The target is a DUF2141 domain-containing protein.

Target sequence: MRILLIALFLAPWTIFSQNNISVHVHNVPSNKGHINVAVYNSDATFLSFDGVFKAGTEVAHEGIVQLLIEDLPPGEYALAVFHDENGNGELDTNWLGVPKEKVAFSKGKMKTFGPPKYNECAFRIHSDYEINVEL

Starting minibinder: SEAERQAALIRRFKFLKIGSYMAIGRVEDGEVSPELARELRAFIREGRRAREVIKSPKYRREAQELIELLREALARQ

In silico complex, binder last:
């Protein structure tokens, strides 16, 4: 009987520690819509469509919203966060193309000349991690 | 389900819009560099990808509009 070999298949990541990131999003201005988080793991993929490593969404409420991002290997990550206040999933912009919706990043902040670079947002995890992000 | 997958794709598209609008803003502020041009081209490719995989006509239109804005910004490099 050769059935037992299937039970020994482990994904490389399940052999190693898998960690959670508890994201605390501060300054949420209303109970409307959702808080959305994207996790990136490299400069090349930062703020990309295809390069989102993990994502999370939570119903918004005024004040602090907590999200849990599960099952991350030890390594380096950066977060981008936005509040979709109107619930229809649209980013509102002014006539200059600047988003009206609150946008935030791990460790980095919006510069006069654009978003922070990946390396300004990046943090490393070795175990379960907690991070605060200010809208 | 397909509905859940489409919702996830739409959320990914919204993050792409954040990065794209911020890169466009750098162009509007006068930044000119090979690095910014490469970022704009990458966002254009990803905007096209989003338009291909998202089924919602609304978000497909938004992706096309974003691509056009990105092309205009790239032309100024």

Every structure and binding outcome described here was predicted by computation, and none was measured.

## Round 1: R12H + F15N

With R12H + F15N in the binder's first helix, predicted affinity fell sharply. In the starting design, Arg12 had lain against target Phe49 and Val52, hydrogen-bonded to the Phe49 backbone and paired with Asp50. Binder Phe15 had covered a largely nonpolar patch of target strands including Ala38, Ala80 and Phe82, which a small polar asparagine would probably fill poorly. The variant could not be placed reliably, and neither replacement can be blamed alone.

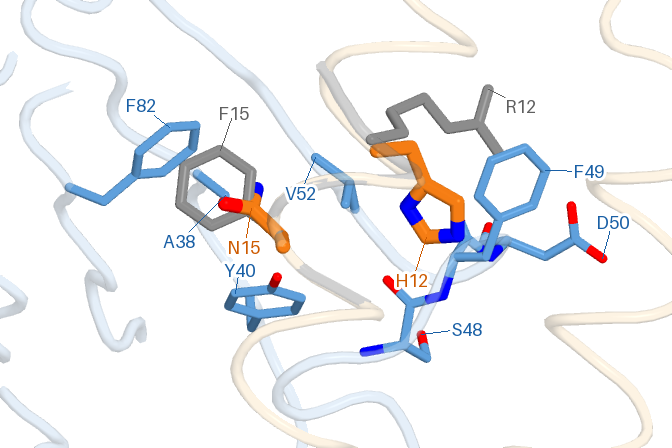
R12H + F15N overlaid on the parent's pose near target Ala38, Phe49, Asp50 and Phe82, with old side chains gray, new ones orange and target residues blue. Only one of the repeated predictions is pictured each time, with dashes for its possible hydrogen bonds; the text follows the consensus of the predictions, so the two can differ.

## Round 2: K58E

K58E, in helix 3, left predicted affinity about the same. Reversing the charge removed a salt bridge to target Glu90, and binder Arg12 also lost its bridge to target Asp50. Neither pairing appeared essential, and the starting design remained the parent.

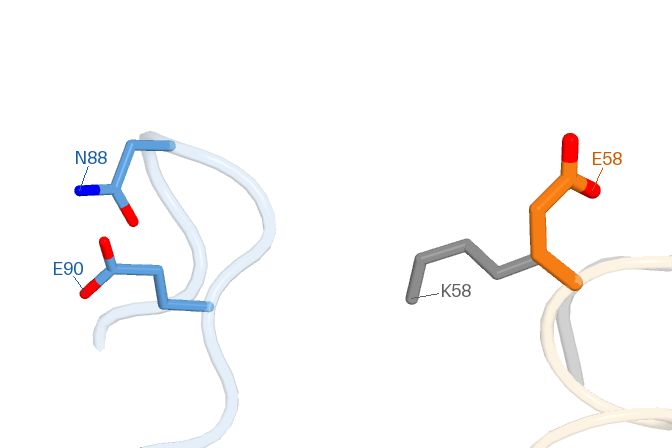
K58E beside target Asn88 and Glu90.

## Round 3: K14I + A50L

Predicted affinity fell steeply with K14I + A50L. On helix 1, Lys14 had touched target Phe82 and Gly89 and formed a salt bridge with Asp84, while Ala50 on helix 2 had rested against target Phe49. No dependable binding pose emerged. The lost charge, the added bulk or both could have been responsible.

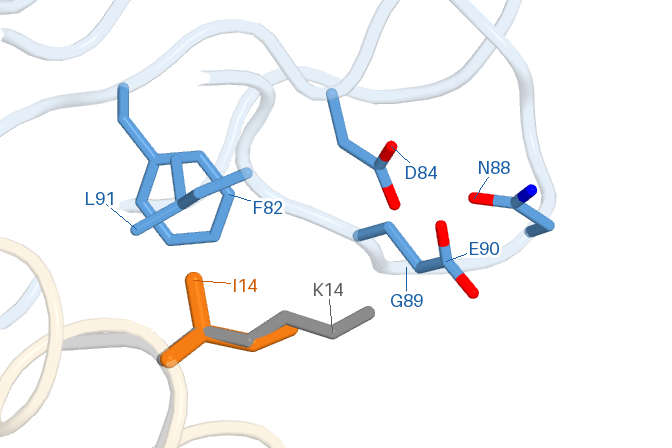
K14I overlaid on the parent's pose near target Phe82, Asp84 and Gly89.

## Round 4: D29G

The helix 1 replacement D29G made no appreciable difference to predicted affinity and was not kept. Asp29 had only grazed target Thr112 and Phe113, so although glycine made no lasting contact, little seemed to have been given up.

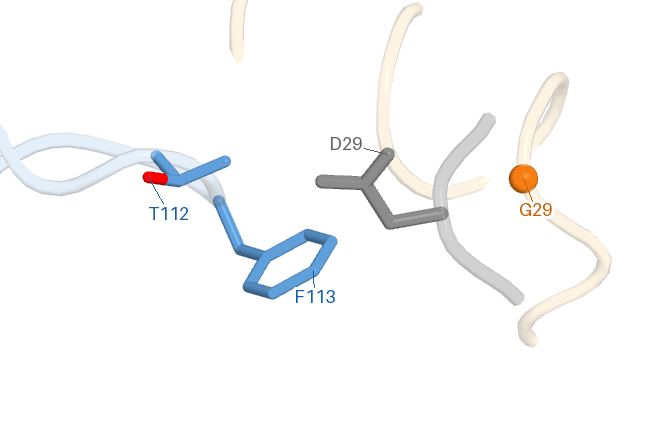
D29G near target Thr112 and Phe113.

## Round 5: E46I

E46I, in helix 2, brought a large fall in predicted affinity. Glu46 had lain along target Ser48 and Phe49 and hydrogen-bonded to the backbone of Phe49 and Asp50. An isoleucine side chain cannot make such bonds, which may explain why the variant had no convincing placement.

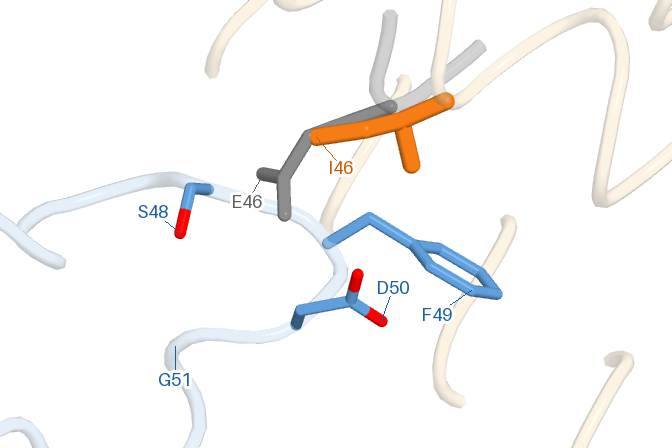
E46I at the target loop from Ser48 to Gly51.

## Round 6: L16K

When L16K was tried in helix 1, predicted affinity fell far below the parent's. Leu16 had been among the nonpolar binder residues surrounding target Phe49. The variant's pose was uncertain, but burying a charge beside that ring would plausibly be costly.

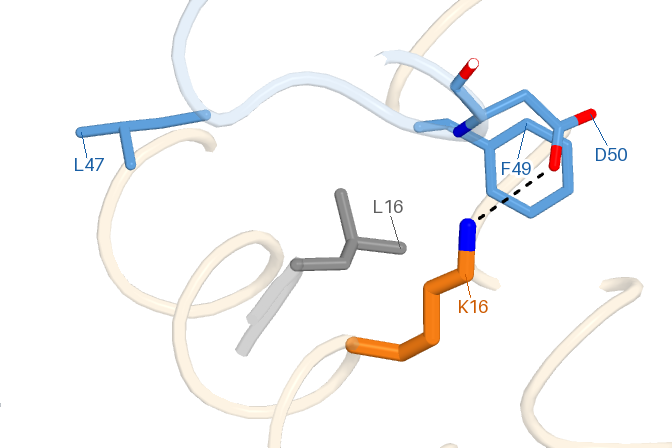
L16K near target Leu47, Phe49 and Asp50.

## Round 7: A50I

Predicted affinity fell heavily with A50I in helix 2. The alanine's methyl group had sat directly against target Phe49, and with isoleucine no reliable complex was predicted. A branched side chain probably took up room that the ring needed.

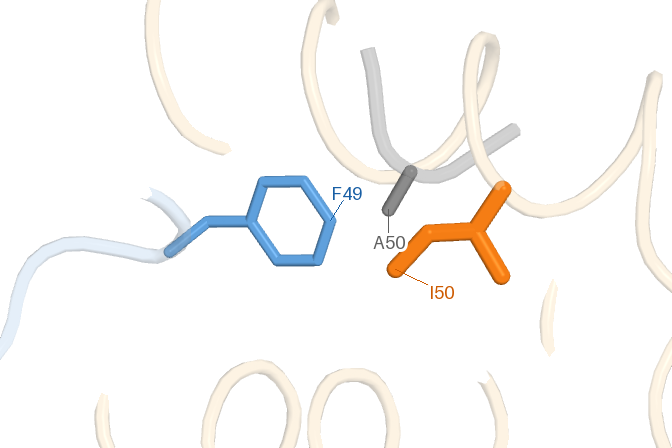
A50I beside target Phe49.

## Round 8: E46V

E46V made predicted affinity fall sharply, and the starting design was still the parent. Like isoleucine, valine gave no trustworthy pose and had no polar group to offer the backbone of target Phe49 and Asp50. Both also branch near the main chain, which suits helices poorly and may have contributed.

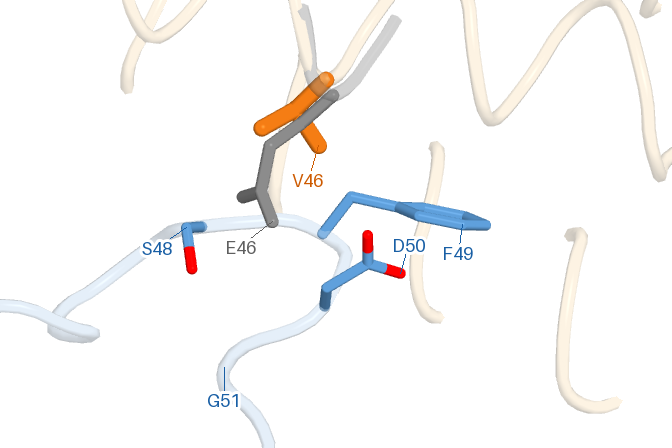
E46V near target Ser48, Phe49 and Asp50.

## Round 9: L9I

Predicted affinity held roughly steady with L9I in helix 1. Leucine had packed against target Phe49, whereas isoleucine only brushed it, and binder Arg12, Lys14 and Arg49 each lost some packing. This position seemed more forgiving than other neighbors of the ring, but the replacement was not adopted.

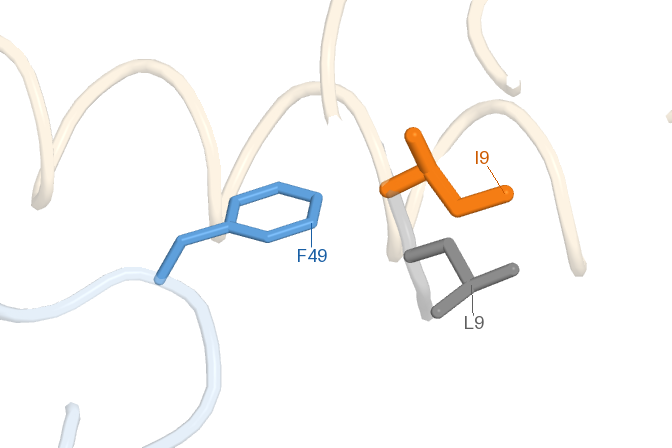
L9I beside target Phe49.

## Round 10: E46N

With E46N, predicted affinity rose sharply, and the variant became the parent. Asn46 kept the hydrogen bonds to the backbone of target Phe49 and Asp50 and still touched Phe49. Glutamate had held a negative charge close to Asp50, so the likely benefit was the same bonding without the repulsion. Elsewhere, binder Tyr59 gained a hydrogen bond to the backbone of target Gly89, and binder Arg12 lost its salt bridge to target Asp50.

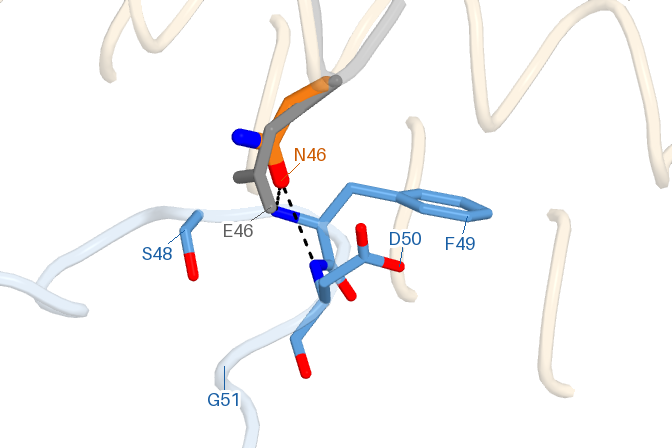
E46N at the target loop from Ser48 to Gly51.

## Round 11: D29N

On the new parent, D29N caused predicted affinity to fall. Asp29 had scarcely reached target Phe113, and asparagine made no persistent contact. Since glycine had been tolerated here on the earlier parent, the contacts did not explain the result.

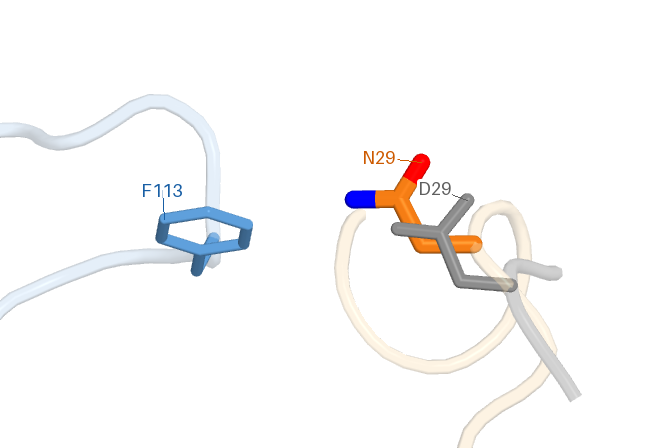
D29N near target Phe113.

## Round 12: R11T

A large fall in predicted affinity followed R11T in helix 1. Arg11 had stretched across Asn36 and Thr57 on the target's strands, while threonine reached only Asn36. The shorter reach may have mattered, as may threonine's weaker preference for helices.

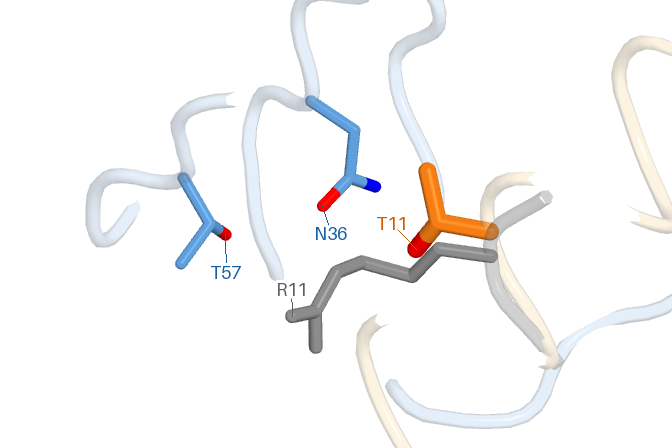
R11T with target Asn36 and Thr57.

## Round 13: Y21N + R26T

Predicted affinity fell with Y21N + R26T, both in helix 1. Tyr21 had rested on target Gly97 and Pro99, contacts that asparagine gave up. Thr26 gained a hydrogen bond to the backbone of target Phe113, where arginine had made no stable contact, and binder Leu16 came away from target Phe49. Lost packing may have outweighed the new bond, although the replacements were not tested separately.

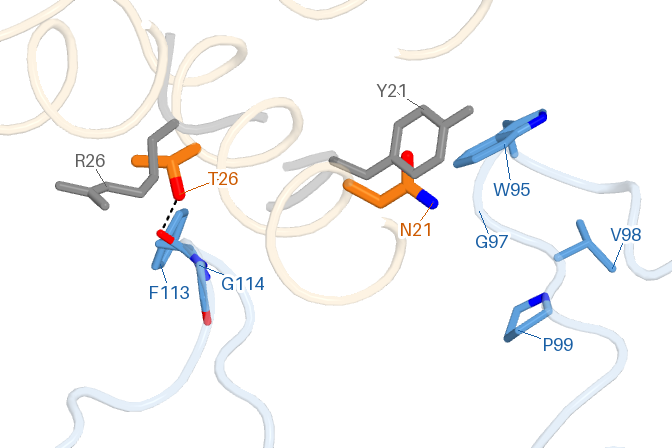
Y21N + R26T near target Gly97, Pro99 and Phe113.

## Round 14: F13L + N46Q

F13L + N46Q, spanning helices 1 and 2, produced a fall in predicted affinity. Phe13 had packed against target Phe49, which leucine hardly reached. Gln46 preserved the backbone hydrogen bonds to target Phe49 and Asp50 and added contact with Ser48. The contacts pointed toward the missing aromatic ring as the cause, but the pair could not establish that.

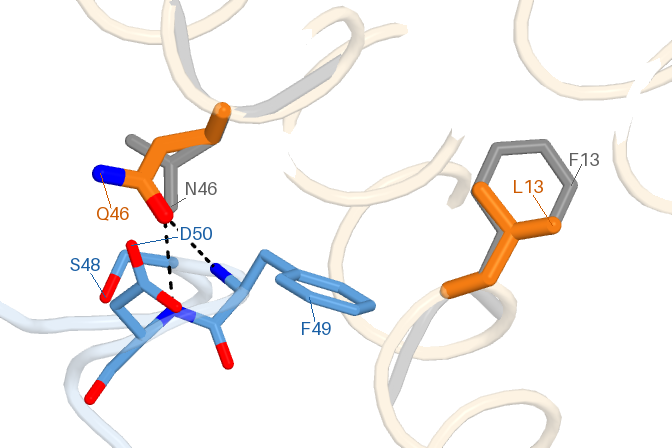
F13L + N46Q around target Ser48, Phe49 and Asp50.

## Round 15: K14R

With K14R in helix 1, predicted affinity fell. Arginine retained lysine's salt bridge to target Asp84 and its packing against Phe82, and it also touched Gly89. The contacts therefore offered no clear reason for the decline, though keeping the charge was evidently not enough.

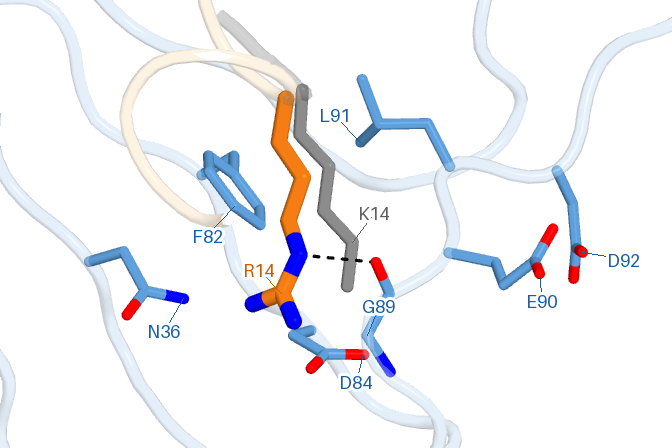
K14R among target Phe82, Asp84 and Gly89.

## Round 16: Y59L

Predicted affinity fell a long way with Y59L in helix 3. Tyr59 had hydrogen-bonded to the backbone of target Gly89, whereas leucine, shorter and without a hydroxyl, found no steady partner. Binder Leu16 also lost contact with target Ser48. The tyrosine probably helped tether helix 3 to the target.

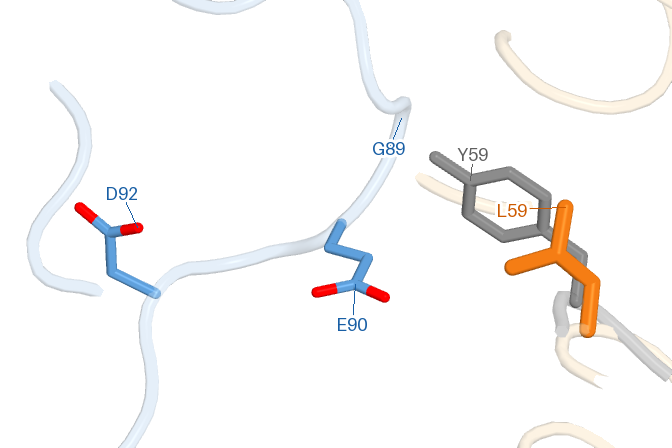
Y59L near target Gly89, Glu90 and Asp92.

## Round 17: A42L

With A42L in helix 2, predicted affinity rose, and the replacement joined E46N in the parent. Alanine had made no sustained contact, but leucine reached target Ser48. Binder Phe43 now also met Ser48, and binder Asn46 packed against target Asp50. The longer side chain seemed to fill unused space and seat the helix more closely along this loop.

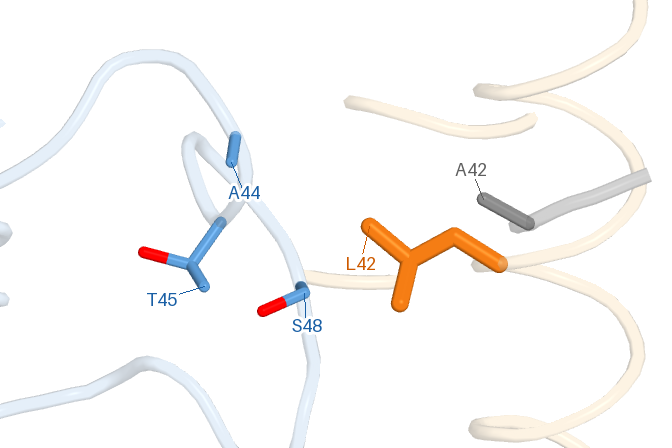
A42L near target Ala44, Thr45 and Ser48.

## Round 18: N46Q + I54V

Predicted affinity rose with N46Q + I54V, and both were carried forward. Gln46 kept the backbone hydrogen bonds, reached target Ser48 and added a hydrogen bond to the Asp50 side chain. Ile54, in a binder loop, had only skimmed target Phe49, and valine made no regular contact. Binder Phe43 and Arg49 gained packing against target Leu47 and Asp50 respectively, while binder Leu16 lost its contact with target Phe49.

The added hydrogen bond was a plausible contributor. However, N46Q had accompanied a fall in round 14, with a different partner and parent, and neither replacement was isolated.

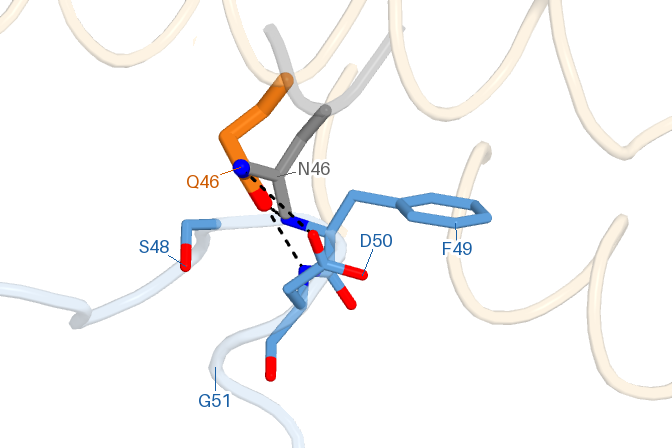
N46Q with target Ser48, Phe49 and Asp50.

## Round 19: A50M

A50M led to a steep fall in predicted affinity and was not kept. Methionine touched target Phe49 as alanine had, but binder Phe13 lost that contact and binder Arg12 lost its hydrogen bond to the backbone of target Val52. As with isoleucine, extra bulk seemed to disturb the fit around the ring.

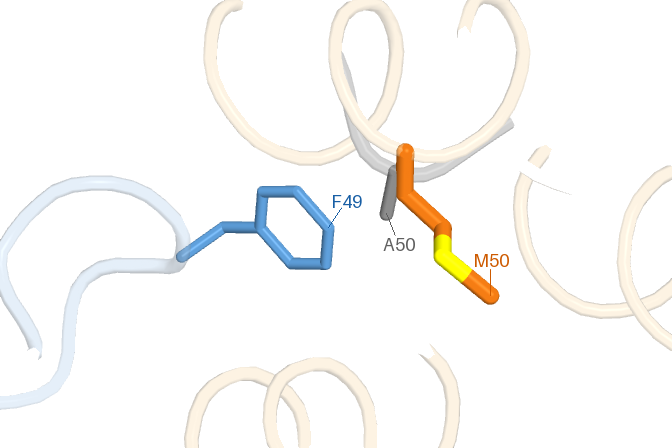
A50M beside target Phe49.

## The resulting design

The best design came from round 18 and carried A42L + E46Q + I54V relative to the start. Its predicted affinity was far higher than the starting design's, and its interface was modelled with confidence.

Final sequence: SEAERQAALIRRFKFLKIGSYMAIGRVEDGEVSPELARELRLFIRQGRRAREVVKSPKYRREAQELIELLREALARQ

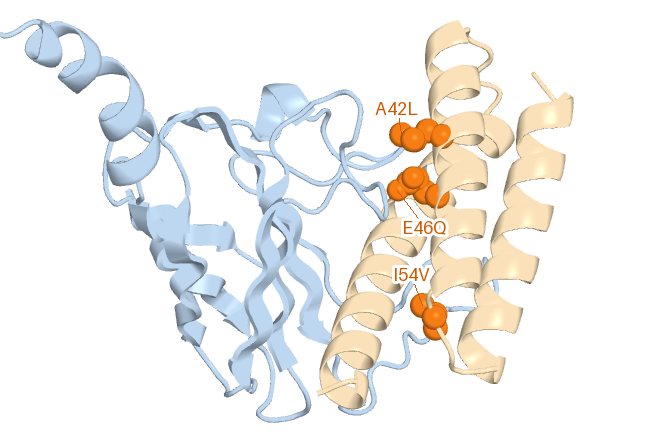
The whole final complex, with the target pale blue, the binder pale orange and side chains that differ from the start as orange spheres.

## What the predictions favored

The predictions favored a snug, largely nonpolar pocket around target Phe49, lined by binder Leu9, Arg12, Phe13, Arg49, Ala50 and Val53. Position 9 tolerated isoleucine, but position 50 did best as alanine. Added nonpolar bulk helped at position 42, where leucine reached target Ser48.

At binder position 46, they favored a neutral amide able to hydrogen-bond to the backbone of target Phe49 and Asp50. Asparagine had the clearest support, and glutamine served in the final design.

Against the target's strands, the preferred binder kept a long Arg11, an aromatic Phe15 on the nonpolar patch, and lysine over arginine at position 14 for target Asp84. Binder Tyr59 supplied a hydrogen bond to the loop at target Gly89. The case for binder Phe13, Phe15 and Tyr21 rested on contacts and paired replacements only.

The choices to avoid, on these predictions, were a larger residue at binder position 50, an acidic or branched nonpolar one at 46, lysine at 16, and shorter side chains that gave up the reach of Arg11 or Tyr59.